# Fitting antibody loops to Rpo4

Charged side chains need polar partners or water, greasy ones favor burial, and an exposed strand offers backbone hydrogen bonds. An antibody Fv faces all these demands at one site on its target, the DNA-directed RNA polymerase subunit Rpo4 of a Candidatus Woesearchaeota archaeon. Every structure and verdict here comes from computation, not from an experiment.

Target sequence: MKPKIISEEPMTLVEVKEYLKRLKEKNIELGFRAAKTEEYLNQVPVLDKKTAIELKEKLESLKITRLKPAMIVKIVDLVPKTLDDLKAVLQGFQSSVSTEDMKKILSVINDVVKE

Starting design: VH: QVQLVQSGAEVKKPGSSVKVSCKASGGEDLLYTYGWVRQAPGQGLEWVGSVDELLDTANYARKFQGRVTITADKSSNIAYMELTSLRFEDTAVYYCARYTFELDIQSLSLVVDEDDVWGQGTTVTVSS VL: QSALTQPPSASGSPGQSVTISCTGTYNDIGSYNSISWYQQHAGKVPKLMIFEVSFRLSGVPDRFSGSKSGNTASLTVSGLQAEDEADYYCSSFTLLPFTMVFGGGTKLTVL

Predicted complex (target, then binder):
Amino acid sequence: MKPKIISEEPMTLVEVKEYLKRLKEKNIELGFRAAKTEEYLNQVPVLDKKTAIELKEKLESLKITRLKPAMIVKIVDLVPKTLDDLKAVLQGFQSSVSTEDMKKILSVINDVVKE
Amino acid sequence: QVQLVQSGAEVKKPGSSVKVSCKASGGEDLLYTYGWVRQAPGQGLEWVGSVDELLDTANYARKFQGRVTITADKSSNIAYMELTSLRFEDTAVYYCARYTFELDIQSLSLVVDEDDVWGQGTTVTVSS
Amino acid sequence: QSALTQPPSASGSPGQSVTISCTGTYNDIGSYNSISWYQQHAGKVPKLMIFEVSFRLSGVPDRFSGSKSGNTASLTVSGLQAEDEADYYCSSFTLLPFTMVFGGGTKLTVL
Repeated sequence: MKPKIISEEPMTLVEVKEYLKRLKEKNIELGFRAAKTEEYLNQVPVLDKKTAIELKEKLESLKITRLKPAMIVKIVDLVPKTLDDLKAVLQGFQSSVSTEDMKKILSVINDVVKE
Repeated sequence: QVQLVQSGAEVKKPGSSVKVSCKASGGEDLLYTYGWVRQAPGQGLEWVGSVDELLDTANYARKFQGRVTITADKSSNIAYMELTSLRFEDTAVYYCARYTFELDIQSLSLVVDEDDVWGQGTTVTVSS
Repeated sequence: QSALTQPPSASGSPGQSVTISCTGTYNDIGSYNSISWYQQHAGKVPKLMIFEVSFRLSGVPDRFSGSKSGNTASLTVSGLQAEDEADYYCSSFTLLPFTMVFGGGTKLTVL
């Protein structure tokens, strides 16, 4: 019987990459789906670990009520640099973020991720 | 099967330091977070801090920032909590707990299961 | 302050219902942080009862239920029994990074 899950949090692609790397460092064999995910992530451009962690932390520290965890994950994965790009990334979420808050988000992104 | 065994009771003077260890035995196939929670006599539970193996980071409650260091030795499965500049108010039972991290590959989510494991506690007494 | 506020005590007669509140900020309770409840009998190690606001661990009786509204989480103990007399702590935590905070605790007395 597998245990019941007591907590769940969405991961950035950088965090997924790190998880898989740590399992391999502990000599834990990856299952088929995990191995395919690792193969995919090695081909996708993602932020370096330090930058991804800093960006996520700073976005969380804005304390924007309507900015959900899954939205922050999407921002860290896609790094939208303009208002139009940010709107596109946040499209489809049930939480509307004001234009004023989007400008705060963009300021953090452009400060942490320098071209 | 995993068990957490903590180091023995300590009697310390004010201004000194204490380092409590927490050794996991059995069950070693995943990533873990080690947390430290204390309880002063007749008082409630208080989170001290944690260290996680995924991000290699430690996080501390604001009250302990600057006085606590929490580490984990990945090769030996021992976590440590060191508290410096001890005060009489630091007299408490210090518990370690370990949480198991798993990736849910379909949702790309980190999950923790209900099998949290607590150590037996380590009594730290600060007395002059 | 990130501390969660609980009433220091609560009481009820056998068979009644008691609700224990846990109030924090948006970042502690109103957000998507995991909310848990622990039970601690005198002289015992704390025991996780409720996680993710409302989910009971295996072996926890149905009379324990959790909920959340705004920045307040609640633990309700219905059909109160003598064995429910204990201290109850709420907690709020995240996984990435792992952070946690406890409430001050509520001593539940069964009259």

H: and L: mark the binder's heavy and light chains, and residues without a prefix belong to the target. Numbering runs sequentially along each chain rather than following an antibody scheme. Each design is compared with the incumbent, the best design so far.

## The central strand and its surroundings

What do H:L55Y, H:S107D and L:L96F do together?

Prediction: The combination is computed to be unfavorable, and the starting design stays. Originally, H:S107 hydrogen bonds to E8, L:L96 meets E9 through packing and a backbone hydrogen bond, and H:L55 only grazes the target. The variant cannot be placed with confidence, so its contacts are unknown. An aspartate beside E8 could be repelled, but the larger aromatic side chains might also contribute.

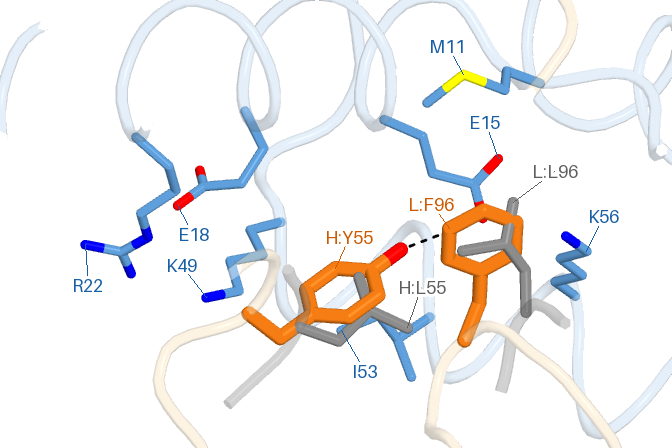
H:L55Y and L:L96F near target residues including M11, E15, E18 and R22, with old side chains gray, new ones orange and target residues blue. Throughout, dashed lines are the polar contacts of just the one model drawn; the text follows the consensus of the predictions, so the two can differ.

How does the single swap L:Y32V fare?

Prediction: It is predicted to destabilize the complex and is dropped. The CDR-L1 tyrosine lies against K68 and P69, whereas valine makes no consistent contact. Elsewhere, L:S34 loses its hydrogen bond to S7, and packing on P3 and I5 diminishes. A short, branched side chain probably cannot span the gap that the ring fills.

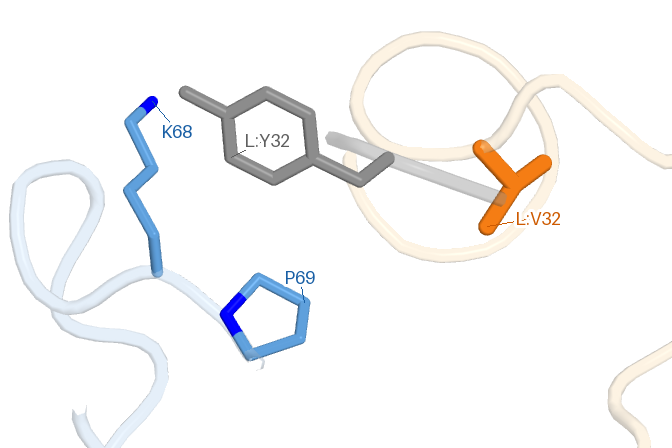
L:Y32V beside K68 and P69.

What follows from H:D56S, H:L103A and L:E52D?

Prediction: The modelled interface deteriorates, leaving the incumbent in place. H:S56 offers R22 a hydrogen bond where aspartate formed a salt bridge. H:A103 keeps its contacts with Y19 but touches M11 instead of V16. The shorter L:D52 loses the hydrogen bond to S7, and the bond from H:S107 to E8 also disappears. With losses this scattered, no single swap can be blamed.

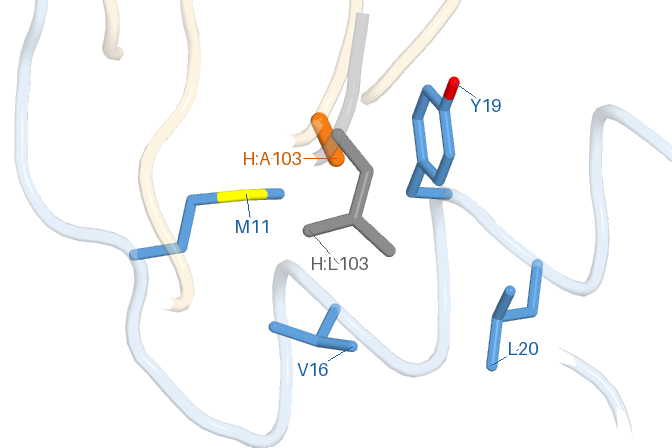
H:L103A among M11, V16, Y19 and L20.

What happens in CDR-H3 with H:S109A and H:L110H?

Prediction: This pair is predicted to be severely damaging and is discarded. In the incumbent, H:S109 hydrogen bonds to E8, while H:L110 pairs its backbone with E9 and packs against M11 and Y19. No reliable pose emerges for the variant. Alanine lacks the hydroxyl, and polar histidine may suit the greasy patch poorly, so either swap could explain the result.

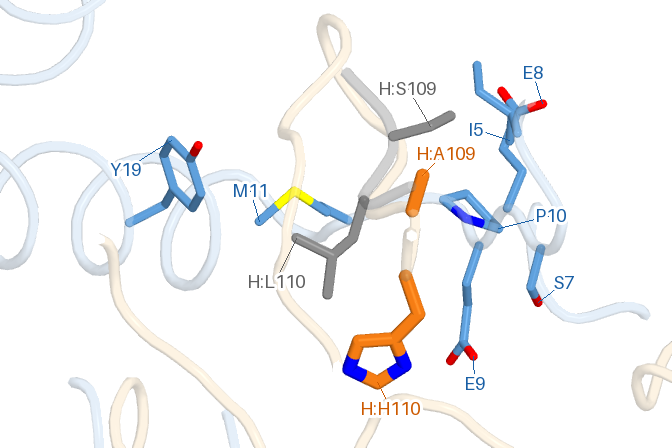
H:L110H and H:S109A, laid onto the earlier design's pose, near E8, E9, M11 and Y19.

## CDR-H1 and the helical face

What comes of moving a methyl group with H:L31I?

Prediction: The modelled interface improves greatly, and this design becomes the incumbent. Leucine rests on Y19 and R22, but isoleucine turns to I28 in a target loop. H:L54 gains packing on R22 and L23. H:E53 moves its backbone hydrogen bond from R22 to K26 and gives up its salt bridge, while H:L30 loses its own bond to K26. Branching nearer the backbone seems to reseat CDR-H1 and CDR-H2, with better hydrophobic packing outweighing the polar losses.

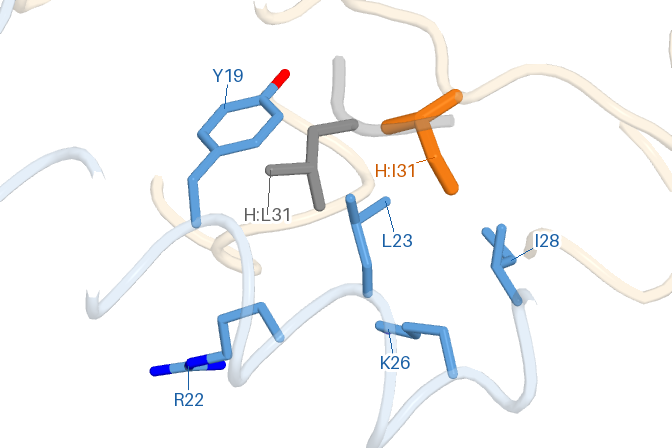
H:L31I with Y19, R22, L23, K26 and I28.

## CDR-H3 and the neighboring light chain

What is the effect of H:V112R, H:D113V and L:T94R?

Prediction: The set is predicted to be advantageous, and all three swaps carry forward. H:R112 preserves the backbone pairing with I6 and S7, and H:V113 packs on P3 as aspartate did. The clearest change is in CDR-L3, where threonine only brushed E9 and L:R94 forms salt bridges with E9 and E60, despite the nearby positive K56. This charge pairing plausibly drives the gain, although it is not tested alone.

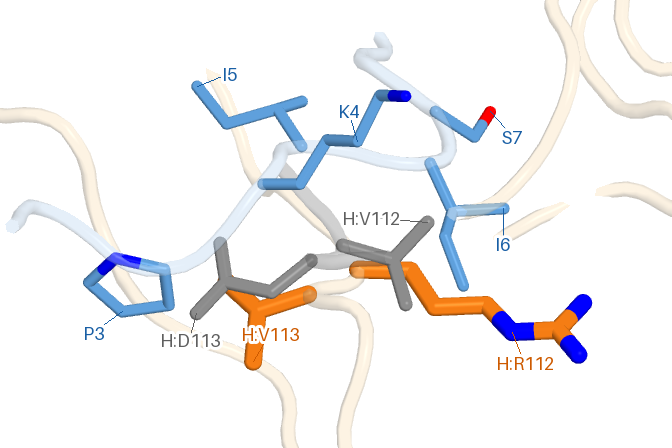
H:V112R and H:D113V along the target stretch from P3 to S7.

How does the complex respond to H:I105V with L:F51R?

Prediction: The swaps are predicted to destabilize it sharply, so neither is kept. H:V105 still reaches R33 and A34 but not T37. The framework residue L:F51 packs on K4 and I6, while arginine finds no lasting partner. H:R112 also loses its packing and backbone bond with I6, and H:L111's predecessor, H:V111, leaves I5. Replacing a ring with a positive charge near K4 may loosen this end of the strand, though the smaller valine could share the blame.

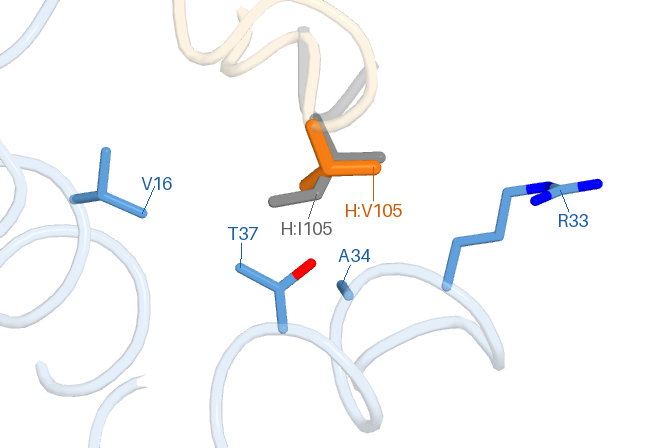
H:I105V near V16, R33, A34 and T37.

Where do H:V111L and L:S31L lead?

Prediction: Together they are computed to be favorable and join the incumbent. H:L111 touches I5 and E8, just as valine did. In CDR-L1, serine scarcely reached P69, whereas L:L31 packs on both P69 and E60. New contacts also join H:I105 to L20 and L:Y32 to E9. The added hydrocarbon probably fills spare room, but the share due to each leucine is unknown.

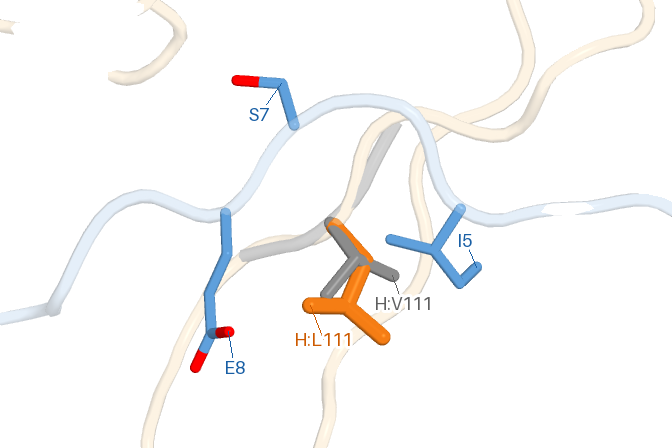
H:V111L beside I5, S7 and E8.

What about H:L108P, L:Y32F and L:F93Y?

Prediction: These are predicted to be tolerated, with no clear gain, and the incumbent stands. H:P108 retains the backbone bond to M11 and packing on V16. L:F32 keeps its ring against E9 and P69 but cannot hydrogen bond to E60. L:Y93 gains a hydrogen bond to S7 as L:E52 loses one. These exchanges may cancel, and they suggest that the ring at L:32 matters more than its hydroxyl.

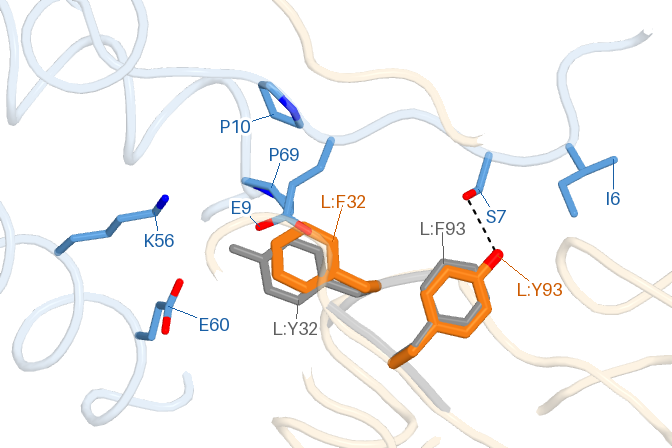
L:Y32F and L:F93Y near S7, E9, E60 and P69.

## The flanking loops and the strand between them

How does an aromatic ring fare in H:I31Y?

Prediction: The swap is computed to be about neutral and is not adopted. Tyrosine keeps the I28 contact and adds packing on K26. Meanwhile, H:E53 loses its backbone bond to K26 and H:L55 leaves E18. Both side chains that reach I28 fare similarly, which suggests that this contact matters more than size.

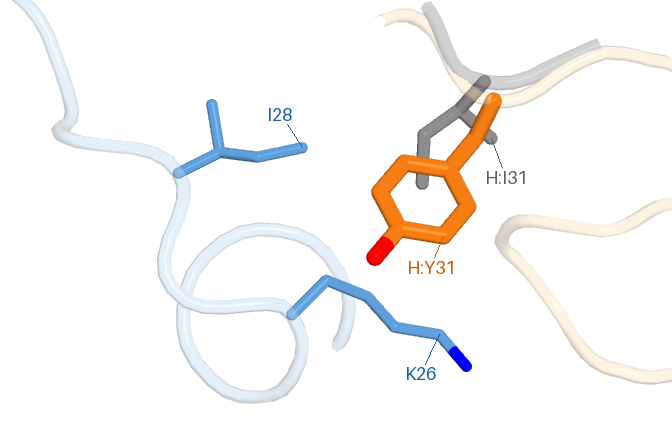
H:I31Y next to K26 and I28.

What results from L:N27P and L:L95K?

Prediction: The modelled interface deteriorates markedly, and both swaps are set aside. L:27 is only in glancing contact before and after. L:K95 retains leucine's packing and backbone bond with E9 and adds packing and a hydrogen bond at S7, so local contacts do not explain the decline. Farther away, H:I31 slips from I28 back to Y19 and R22, and H:L54 loses packing on R22. This resembles the starting arrangement and may reflect a wider shift in the pose.

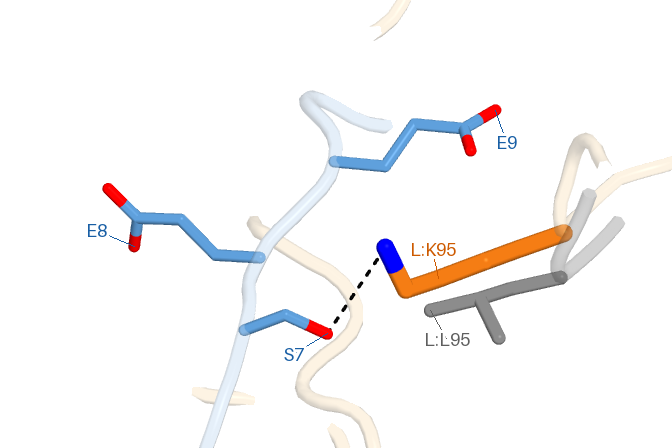
L:L95K beside S7, E8 and E9.

What do H:D56V, H:R112S and L:L96V bring?

Prediction: This design is predicted to be damaging and does not replace the incumbent. Valine at H:56 gives up the salt bridges with R22 and K26, and neighboring CDR-H2 residues lose contacts with that helix too. H:S112 keeps the backbone pairing but packs on S7 instead of I6. L:V96 still touches E9, M11 and E15. The missing negative charge is a likely cause, consistent with the earlier design containing H:D56S, though neither isolates it.

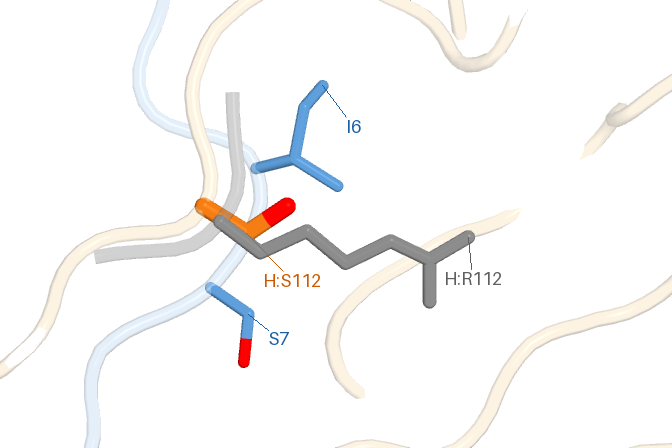
H:R112S with I6 and S7.

How do H:E114D, L:Y32W and L:E52D play out?

Prediction: The modelled interface is essentially unchanged, so the incumbent remains. H:D114 keeps the backbone pairing with K4, while its packing shifts from K4 and I6 to P3. L:W32 spreads across E9, K56, E60, P69 and I72, but lacks the hydrogen bond to E60, and L:L31 loses its contact there. L:D52 again fails to bond with S7. That bond appears dispensable here, unless the larger ring compensates for it.

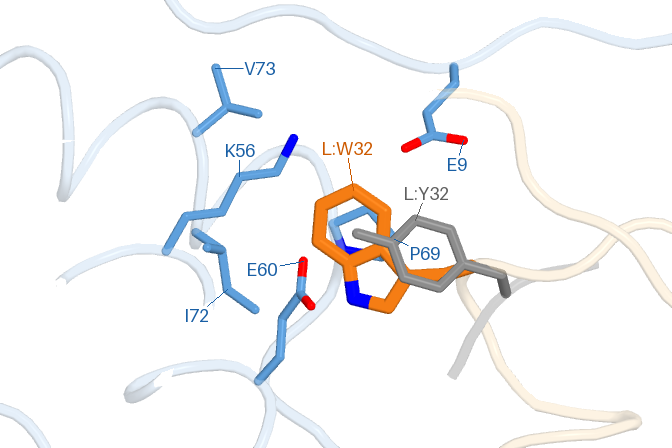
L:Y32W among E9, K56, E60, P69, I72 and V73.

What is the outcome of H:E53V, H:L54G and H:S109G?

Prediction: The combination is computed to be unfavorable and is not retained. H:V53 loses the backbone bond to K26. Glycine at H:54 cannot reproduce leucine's packing on Y19, R22 and L23, and H:G109 has no hydroxyl for E8. H:I31 also leaves I28, and H:D56 loses its salt bridge with R22. Removing side chains probably weakens the hold on both helix and strand, in unknown proportions.

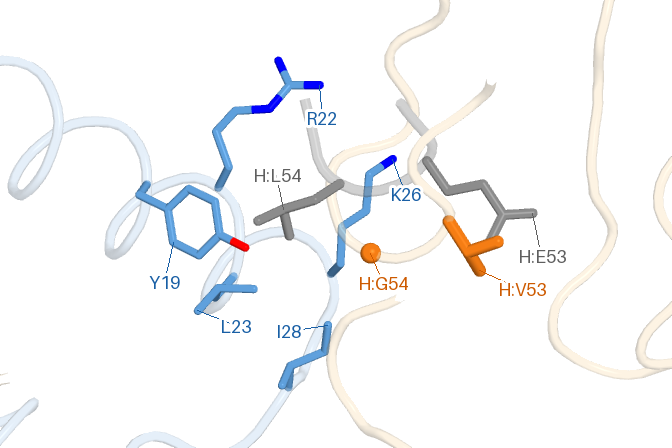
H:L54G and H:E53V facing Y19, R22, L23, K26 and I28.

## What the predictions favor

The best design carries H:L31I, H:V111L, H:V112R, H:D113V, L:S31L and L:T94R. Its modelled interface is confidently placed and greatly improved over the start.

Final design: VH: QVQLVQSGAEVKKPGSSVKVSCKASGGEDLIYTYGWVRQAPGQGLEWVGSVDELLDTANYARKFQGRVTITADKSSNIAYMELTSLRFEDTAVYYCARYTFELDIQSLSLLRVEDDVWGQGTTVTVSS VL: QSALTQPPSASGSPGQSVTISCTGTYNDIGLYNSISWYQQHAGKVPKLMIFEVSFRLSGVPDRFSGSKSGNTASLTVSGLQAEDEADYYCSSFRLLPFTMVFGGGTKLTVL

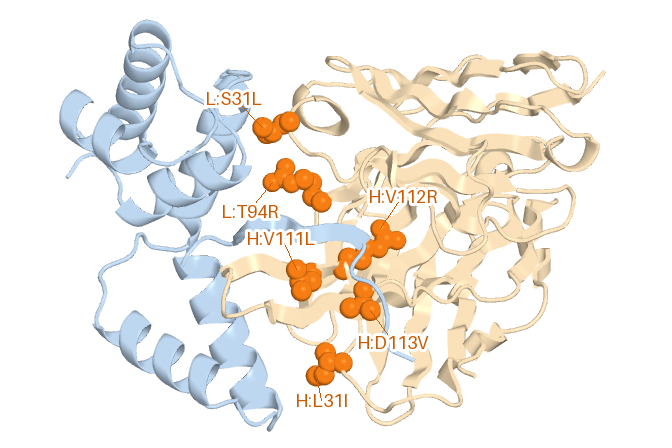
The whole final complex, with the target pale blue, the binder pale orange and side chains that differ from the start as orange spheres.

The predictions favor a CDR-H3 that pairs its backbone with the target between K4 and M11. Along it, they favor serines at H:107 and H:109 facing E8, and hydrophobic side chains at H:103, H:105, H:110 and H:111. Backbone pairing survives several side-chain changes at H:108, H:112 and H:114.

On the helical face, the preferred arrangement has isoleucine or tyrosine at H:31 reaching I28, leucine at H:54 covering Y19, R22 and L23, and aspartate at H:56 meeting R22 and K26. In the light chain, it has leucine at L:31 and an aromatic ring at L:32 against P69, phenylalanine at L:51 against I6, and arginine at L:94 between E9 and E60.

The models argue against valine at L:32 and, less directly, against removing the serine hydroxyls near E8, neutralizing H:56, stripping the side chain from H:54, or putting polar or charged groups at H:110 and L:51. The pairing of L:N27P with L:L95K also fares poorly. Only the swaps at H:31 and L:Y32V are tested alone, so the other preferences are inferred from combinations.